# Tuning an antibody Fv against a DUF7660 protein

Target, a DUF7660 domain-containing protein from Eubacteriales: MENPVEQINNIANMDDFLNFVVRLAMDSKEHPEEWANTTITDYLGQMASWVDDCSVFDDTVDWEKVDYKTFAKILYMGKIYE

Starting antibody Fv: VH: QVQLQESGPGLVKPSETLSLTCTVSGGSSSISSHMYGWIRQPPGKGLEWIGSINGEGFTGYNPSLKSRVTISVDTSKNQFSLKMNSMTAADTAVYYCARLDRSGDWGTRQRGRLYLGYWGQGTLVTVSS VL: QSALTQPPSVSGAPGQRVAISCTGSSANIGGGNAVHWYQQLPRTAPKLLIYGNSQRASGVPDRFSGSQSGTSASLVITGLQPEDEADYFCQSIDRSLRAVVFGTGTKVTVL

The predicted pose of the binder on its target:
């Protein structure tokens, strides 16, 4: 998956978010060897772990009102976070 | 086994910028999949967390240092770096890089699970004219 | 003034038991944030000892044990050995300070 952080940083609306989610879904099918979390359970668990860790440090985000850009970050970190 | 090694100058003049690099090696782990951090320890004193970064560049900083600290990552070199501006004698310390890990599996409701699983050797940085 | 307070030193003879307290608050340990422990031998980097309140890191002998209750945690060393002479630090997350916080450190002396 090329330049996922760049795409995430450029998310400005719902369509950009949906494009990213579809790209991430296709990546799981096409490049499963690049995924640290290969079960639904592990994927969701690591999303939660990253939110717990990151919400301590990042005070620029309202973690009670997550926007599309932040949501895309969470979804991406489910792929790679360990 | 993952290994971390700090590199950079051991001497910095007052008001100048410290620049350190940590090289991550010795494992099959992608640097992108973990958080990494910088910790410092003034001689004879305790440990202070400076900040953390993941391999995709998402950062968190100790609020007491945030105004003068930048942490960055270069995944192609398996490296992450620390820059700290406006150094003073109070910043003299051993600087460690570390890989952060988490306690427990996703199935626990335990929070604050981040710990420093692997540490570099540390590098002494002295701030002196 | 530190978020996590430890006694400056404890001592024991070989074979004895020592305990190190880590006293926090509702912003850290008391908020359900796990406590981790590090051993620092003289002139070396810290090394992970205990994580998740009570789990031993790989290669750590079972004479080291950790526990947590309320706003405090404890590291216990039974069967104290000369090589256990080191500094010990607890660590947690503090959500008020928005930081990784370390305890003040405890020197263990083996008599």
């Amino acid at each position: 998956m090329e330049n996922p952080v760049e795409q995430i940083n450029n998310i400005a609306n719902m369509d950009d978010f949906l494009n990213f989610v579809v790209r991430l879904a296709m990546d799981s099918k096409e490049h499963p060897e690049e995924w640290a979390n290969t079960t639904i359970t592990d994927y969701l668990g690591q999303m939660a772990s990253w939110v717990d860790d990151c919400s301590v440090f990042d005070d620029t985000v309202d973690w009670e009102k997550v926007d599309y850009k932040t949501f895309a970050k969470i979804l991406y970190m489910g792929k790679i976070y360990e | 086994q993952v290994q971390l090694q700090e590199s950079g100058p051991g001497l910095v003049k007052p008001s100048e910028t410290l620049s350190l690099t940590c090289t991550v090696s010795g494992g099959s782990s992608s640097i992108s999949s973990h958080m990494y951090g910088w910790i410092r320890q003034p001689p004879g004193k305790g440990l202070e967390w400076i900040g953390s970064i993941n391999g995709e560049g998402f950062t968190g900083y100790n609020p007491s240092l945030k105004s003068r600290v930048t942490i960055s990552v270069d995944t192609s070199k398996n490296q992450f770096s620390l820059k700290m501006n406006s150094m003073t004698a109070a910043d003299t310390a051993v600087y460690y890089c570390a890989r952060l890990d988490r306690s427990g599996d996703w199935g626990t409701r335990q929070r604050g699970r981040l710990y420093l699983g692997y540490w570099g050797q540390g590098t002494l940085v002295t701030v002196s004219s | 003034q530190s978020a996590l307070t430890q006694p400056p030193s404890v001592s024991g003879a070989p074979g004895q038991r020592v305990a190190i307290s880590c006293t926090g608050s509702s912003a850290n340990i008391g908020g359900g944030n796990a406590v981790h422990w590090y051993q620092q031998l003289p002139r070396t980097a810290p090394k992970l000892l205990i994580y998740g309140n009570s789990q031993r890191a790989s290669g750590v002998p079972d004479r080291f044990s950790g526990s947590q209750s309320g706003t405090s945690a404890s590291l216990v060393i039974t069967g104290l050995q000369p090589e256990d002479e080191a500094d010990y630090f607890c660590q947690s997350i503090d959500r008020s300070l928005r930081a990784v916080v370390f305890g003040t450190g405890t020197k263990v002396t083996v008599l």

The site is mostly helical, combining acidic residues (D52, D53, D59 and the C-terminal E82) with hydrophobic ones (V5, W50, V56, F57, M77, Y81). Binder residues are labelled heavy or light, and all others belong to the target. Numbering is sequential along each chain, not by an antibody scheme.

The structures and binding effects here may be plausible, but they are computed, not measured. Each step mutates the template, the best design so far, and is compared with it.

## Step 1

Q: What happens with heavy F58→D in CDR-H2 and heavy G112→H in CDR-H3?

A: The pair is predicted to bind more tightly and becomes the template. Heavy F58 lies against V5, W50, K73 and M77, whereas aspartate hydrogen-bonds to W50 and forms a salt bridge with K73. Heavy H112 keeps glycine's backbone bond to D52, adds further hydrogen bonds there and touches V56. Heavy R102 gains a salt bridge with D53, while light R95 loses one with D52. Either mutation could account for the gain.

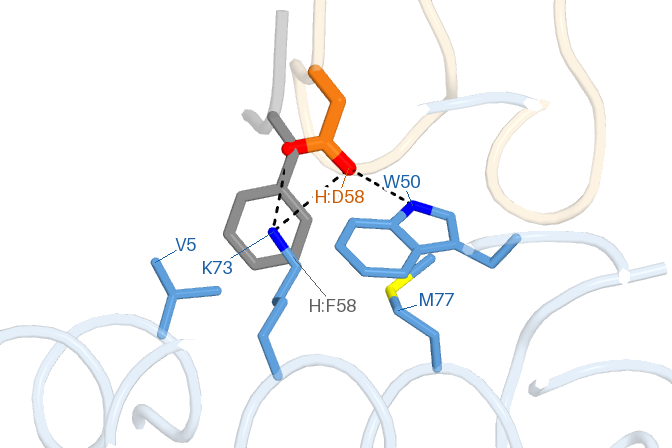
Heavy F58→D near target V5, W50, K73 and M77, with the old side chain gray, the new one orange and target residues blue. Throughout, dashed lines are the polar contacts of just the one model drawn; the discussion ignores those that don't recur across predictions.

## Step 2

Q: How does heavy R113→F, in CDR-H3, compare with the template?

A: It scores below the template and is dropped. Arginine hydrogen-bonds to S49, but the ring finds no lasting partner. Heavy R102 also loses its hydrogen bonds to Q46, Y81 and E82, suggesting that the disturbance spreads along the loop.

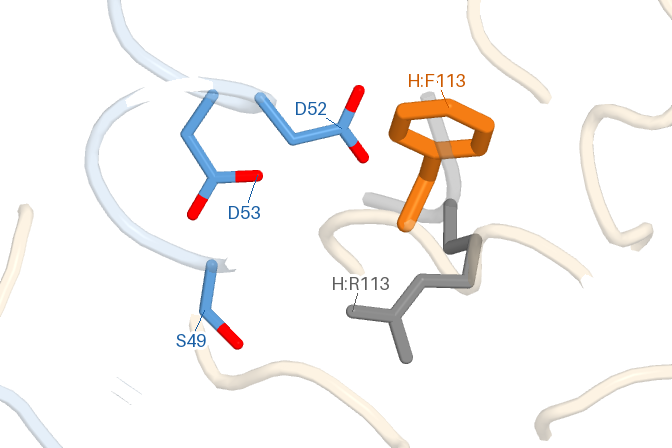
Heavy R113→F near target S49, D52 and D53.

## Step 3

Q: What about heavy R113→L?

A: This variant is expected to be a weaker binder, so arginine stays. Leucine only grazes D52 and cannot hydrogen-bond to S49. Heavy R102 shifts its bonding toward S49 and D52, giving up Q46 and Y81. This polar, acidic patch seems to offer little to hydrophobic side chains.

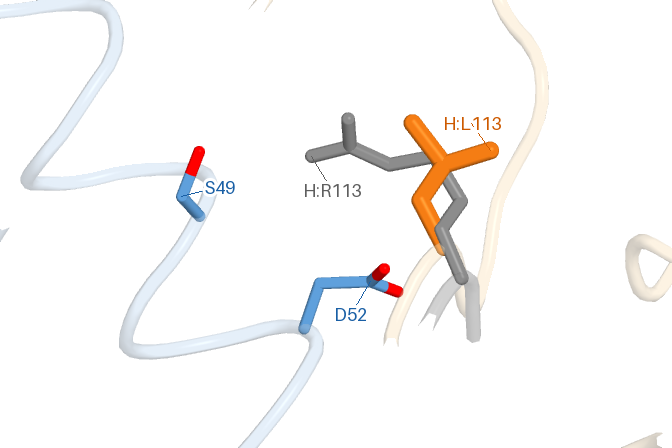
Heavy R113→L near target S49 and D52.

## Step 4

Q: What does heavy N54→T do in CDR-H2?

A: It scores above the template and replaces it. Both side chains merely brush W50 and Y81, so direct contacts explain little. The benefit may be indirect: heavy S33 gains a hydrogen bond to the I80 backbone, heavy D58 settles against W50, and heavy R102 against D53.

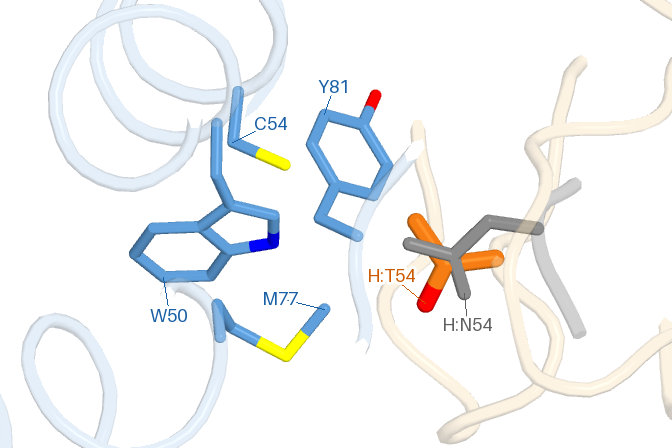
Heavy N54→T near target W50, C54, M77 and Y81.

## Step 5

Q: How do heavy R102→Q in CDR-H3 and light I93→Q in CDR-L3 fare together?

A: They are predicted to bind far more weakly, and neither is kept. Heavy R102 forms a salt bridge with D53 and hydrogen-bonds to Q46, Y81 and the E82 backbone. Shorter, neutral glutamine engages only S49. Light Q93 also loosens isoleucine's hydrophobic contact with V56, so both mutations may contribute.

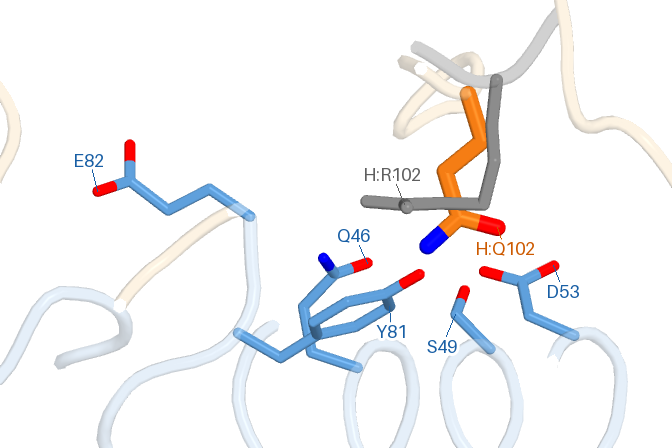
Heavy R102→Q near target Q46, S49, D53, Y81 and E82.

## Step 6

Q: What follows from heavy T54→A with heavy R102→I?

A: The variant scores far below the template, which stands. Heavy I102 rests against S49 and Y81, but its side chain can make neither salt bridges nor hydrogen bonds. Heavy A54 loses threonine's faint contacts, and heavy S33's bond to I80 disappears. The lost arginine is a likely cause, though it is not isolated.

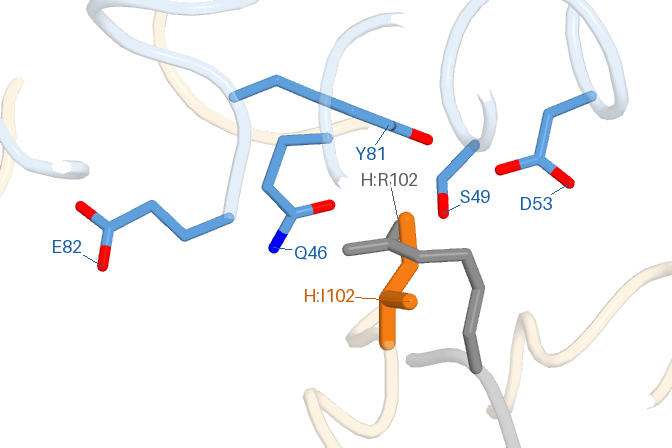
Heavy R102→I near target Q46, S49, D53, Y81 and E82.

## Step 7

Q: What is the effect of heavy E56→T in CDR-H2 with heavy R102→W?

A: A much weaker binder is expected, and both are discarded. Heavy W102 leans on Q46 and S49 without restoring arginine's polar bonds, so bulk seems a poor substitute for charge. Heavy T56 trades glutamate's packing against Y76, M77 and I80 for glancing contacts, and heavy D58 loses its hold on W50.

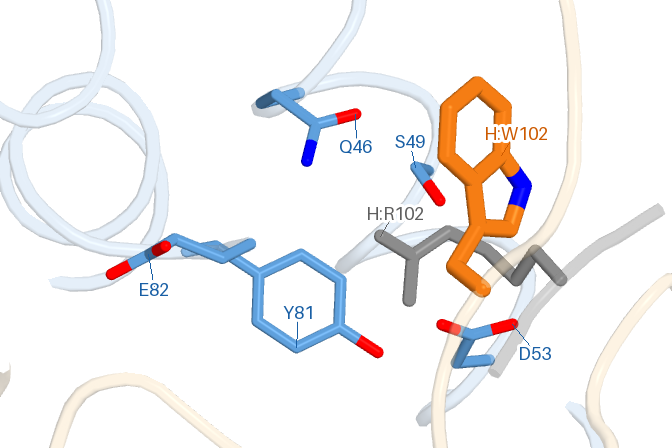
Heavy R102→W near target Q46, S49, D53, Y81 and E82.

## Step 8

Q: How do heavy W106→I and heavy R113→K, both in CDR-H3, turn out?

A: The pair scores below the template and is set aside. Heavy I106 covers G45 as tryptophan does. Heavy K113 keeps the positive charge but loses the hydrogen bond to S49 and only skims D52. Arginine's reach and shape may therefore matter, although the paired mutation prevents a firm conclusion.

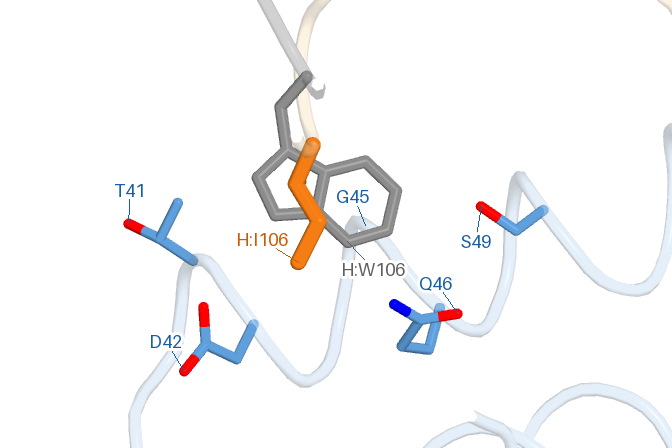
Heavy W106→I near target T41, D42, G45, Q46 and S49.

## Step 9

Q: What happens with heavy S33→D in CDR-H1 and light D94→I in CDR-L3?

A: This design scores far below the template and is dropped. Its complex cannot be modelled with confidence, so the new contacts are unknown. In the template, heavy S33 hydrogen-bonds to E82 and the I80 backbone, while light D94 hardly reaches V56. Repulsion between aspartate and the acidic E82 is a plausible but unconfirmed explanation.

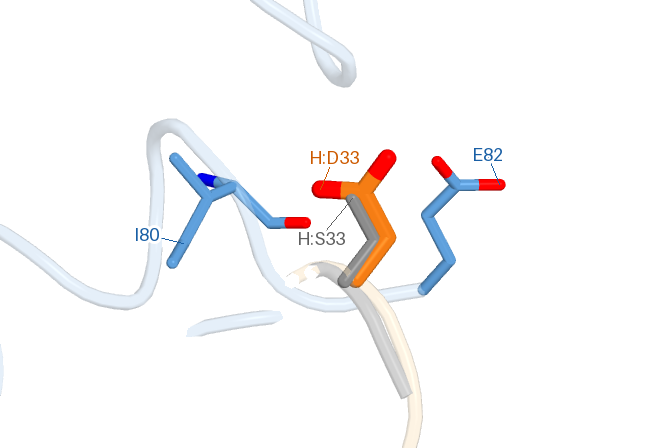
Heavy S33→D near target I80 and E82, with the variant overlaid on the template's pose.

## Step 10

Q: Where do heavy S32→N in CDR-H1 and heavy L114→F in CDR-H3 leave the design?

A: Binding is predicted to be weaker, so the template stays. Heavy 32 brushes I80 either way, and heavy F114 meets D53 and F57 just as leucine does. Heavy R102 loses packing against D53, perhaps through crowding by the ring, but the contacts give no clear explanation.

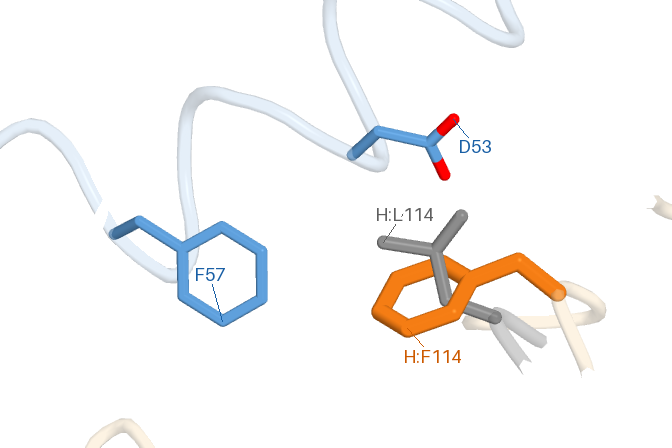
Heavy L114→F near target D53 and F57.

## Step 11

Q: How does heavy D58→F perform alongside heavy W106→Y?

A: The combination is expected to be a weaker binder and is not kept. Heavy Y106 broadens its contacts and hydrogen-bonds to D42 and Q46. Heavy F58 still touches W50 and K73, but without aspartate's hydrogen bond and salt bridge. This fits step 1 in favoring aspartate, though neither step isolates it.

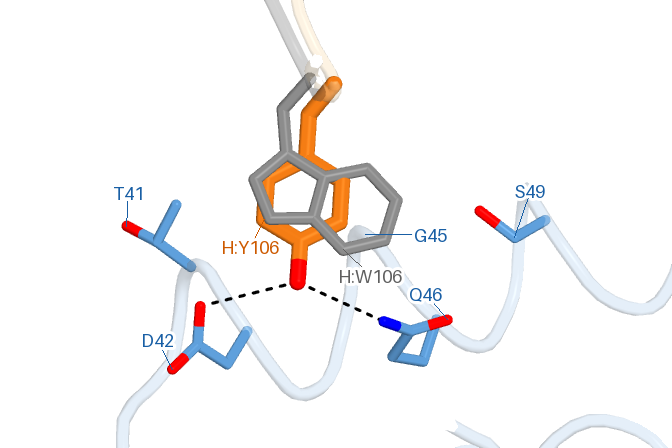
Heavy W106→Y near target T41, D42, G45, Q46 and S49.

## Step 12

Q: What does heavy G57→L do in CDR-H2?

A: It is predicted to bind far more tightly and becomes the template. Glycine has no stable contact, whereas leucine nestles among V5, K73, Y76 and M77, and its backbone hydrogen-bonds to K73. Heavy T54 gains a hydrogen bond to W50, while heavy E56 cedes Y76 and M77. Filling this largely hydrophobic patch probably drives the gain.

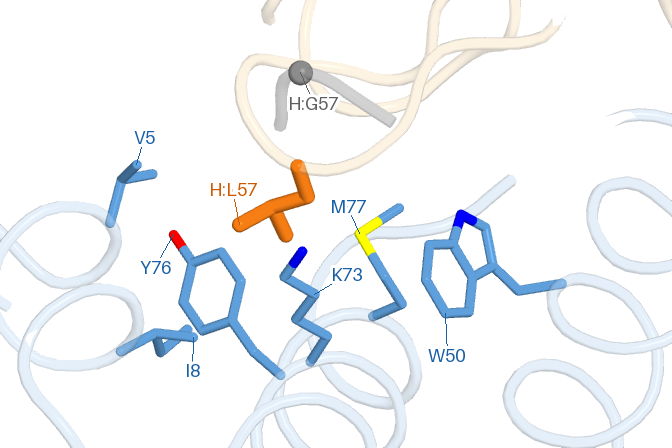
Heavy G57→L near target V5, W50, K73, Y76 and M77, with the old binder overlaid on the new pose.

## Step 13

Q: What is the result of light R98→K in CDR-L3?

A: It scores about level with the template, which is retained. Arginine hydrogen-bonds to the backbones of S55, V56 and D58, while lysine only grazes V56 and F57. The contacts do not explain why this costs so little; solvent-exposed bonds may be easily replaced by water.

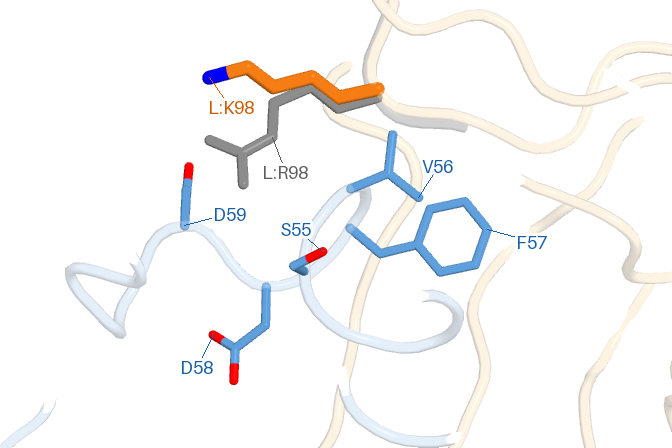
Light R98→K near target S55, V56, F57, D58 and D59.

## Step 14

Q: How does heavy S32→A compare?

A: Predicted binding is essentially unchanged, and serine stays. Both residues make only marginal contact with M77 and I80, so the hydroxyl appears to contribute little.

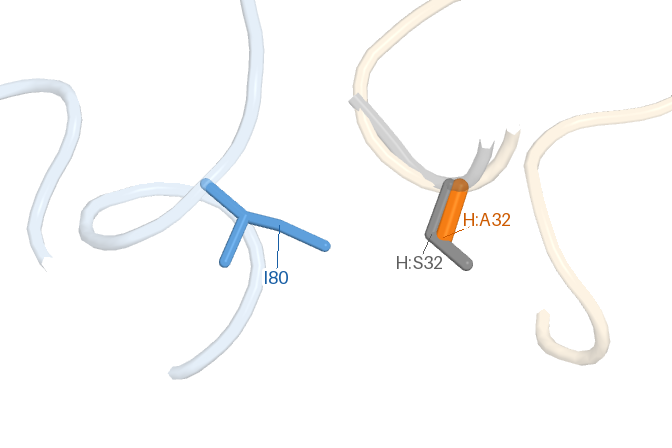
Heavy S32→A near target I80.

## Step 15

Q: What happens when heavy L57→F joins heavy R102→W?

A: The result scores far below the template and is discarded. Heavy F57 keeps leucine's neighbors and adds W50, but loses the backbone bond to K73. Heavy W102 retains only S49, and heavy R113 loses its hydrogen bond there. The pattern from steps 5 to 7 implicates the missing arginine, leaving phenylalanine's own effect unresolved.

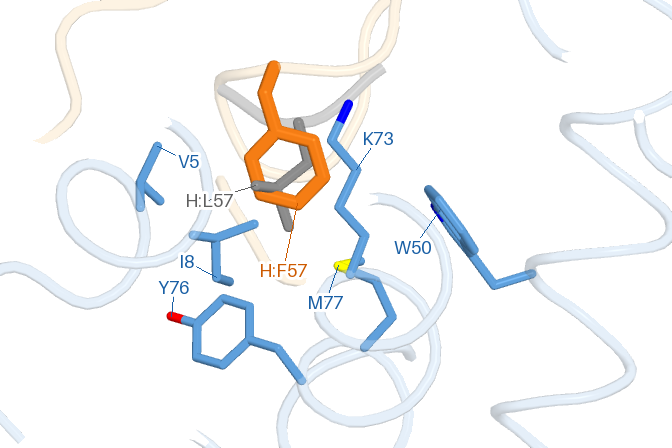
Heavy L57→F near target V5, W50, K73, Y76 and M77.

## Step 16

Q: What does heavy S29→I do in CDR-H1?

A: It is expected to be a far weaker binder, so serine remains. In the template, heavy S29 hydrogen-bonds to E82, whereas isoleucine finds no steady partner. Heavy S32 picks up a bond to E82, heavy S33 rearranges around I80, and heavy L57 loses packing against K73. The small polar residue may help position the whole loop.

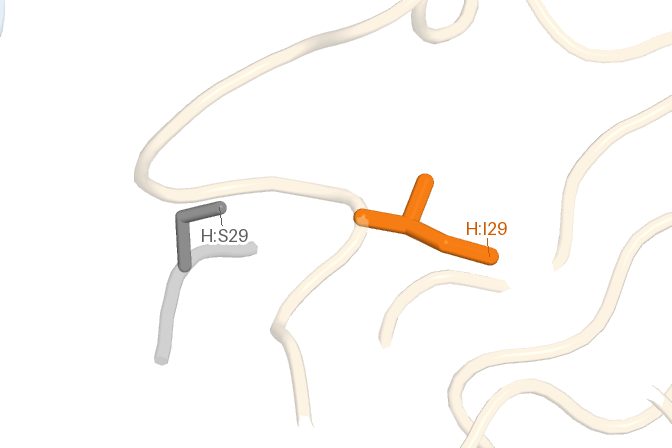
Heavy S29→I, with the old binder overlaid on the new pose and no target residue close enough to draw.

## Step 17

Q: How does heavy W106→N fare?

A: It scores about the same as the template, which stands. Asparagine keeps the G45 contact and gives up T41, while heavy R102 regains a hydrogen bond to Q46. The large ring seems dispensable, hinting that the partner mutations matter more in steps 8 and 11.

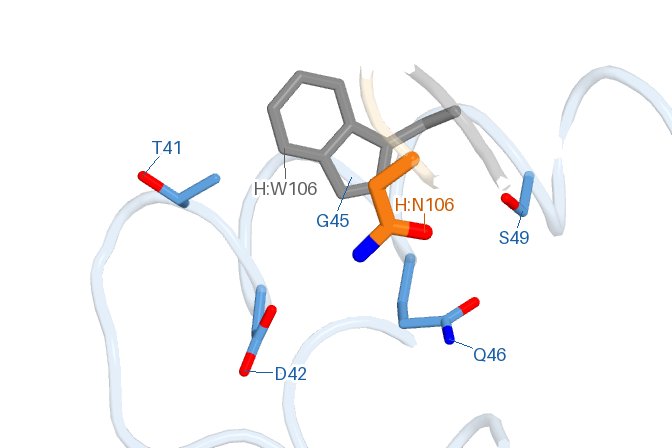
Heavy W106→N near target T41, D42, G45, Q46 and S49.

## The resulting design

The best design, from step 12, carries heavy N54→T, G57→L, F58→D and G112→H. It has a confidently modelled interface and is predicted to bind far more tightly than the starting Fv.

Final sequence: VH: QVQLQESGPGLVKPSETLSLTCTVSGGSSSISSHMYGWIRQPPGKGLEWIGSITGELDTGYNPSLKSRVTISVDTSKNQFSLKMNSMTAADTAVYYCARLDRSGDWGTRQRHRLYLGYWGQGTLVTVSS VL: QSALTQPPSVSGAPGQRVAISCTGSSANIGGGNAVHWYQQLPRTAPKLLIYGNSQRASGVPDRFSGSQSGTSASLVITGLQPEDEADYFCQSIDRSLRAVVFGTGTKVTVL

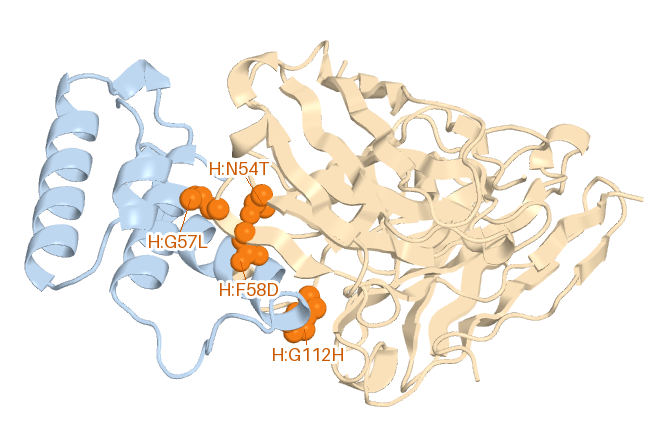
The final complex, with the target pale blue, the binder pale orange and the mutated side chains as orange spheres.

## What this target wants

The predictions favor leucine at heavy 57 to fill the patch formed by V5, K73, Y76 and M77, with threonine at heavy 54 beside W50. Aspartate at heavy 58 and histidine at heavy 112, which bonds to D52, are favored as a pair. The aspartate is less secure, since in the final model it lacks the K73 salt bridge and sits near the like-charged target D58.

The polar patch around S49 and D53 favors arginines at heavy 102 and 113. Every variant replacing either scores lower, although heavy 102 is never changed alone. Near I80 and E82, the models favor small, neutral hydrogen bonders at heavy 29 and 33. Heavy L114, light I93 and light V100 provide hydrophobic cover for V56 and F57.

Heavy 32, heavy 106 and light 98 each tolerate a substitution with little predicted effect. The predictions argue against losing either CDR-H3 arginine, placing a bulky hydrophobe at heavy 29 and, more tentatively, bringing negative charge close to E82.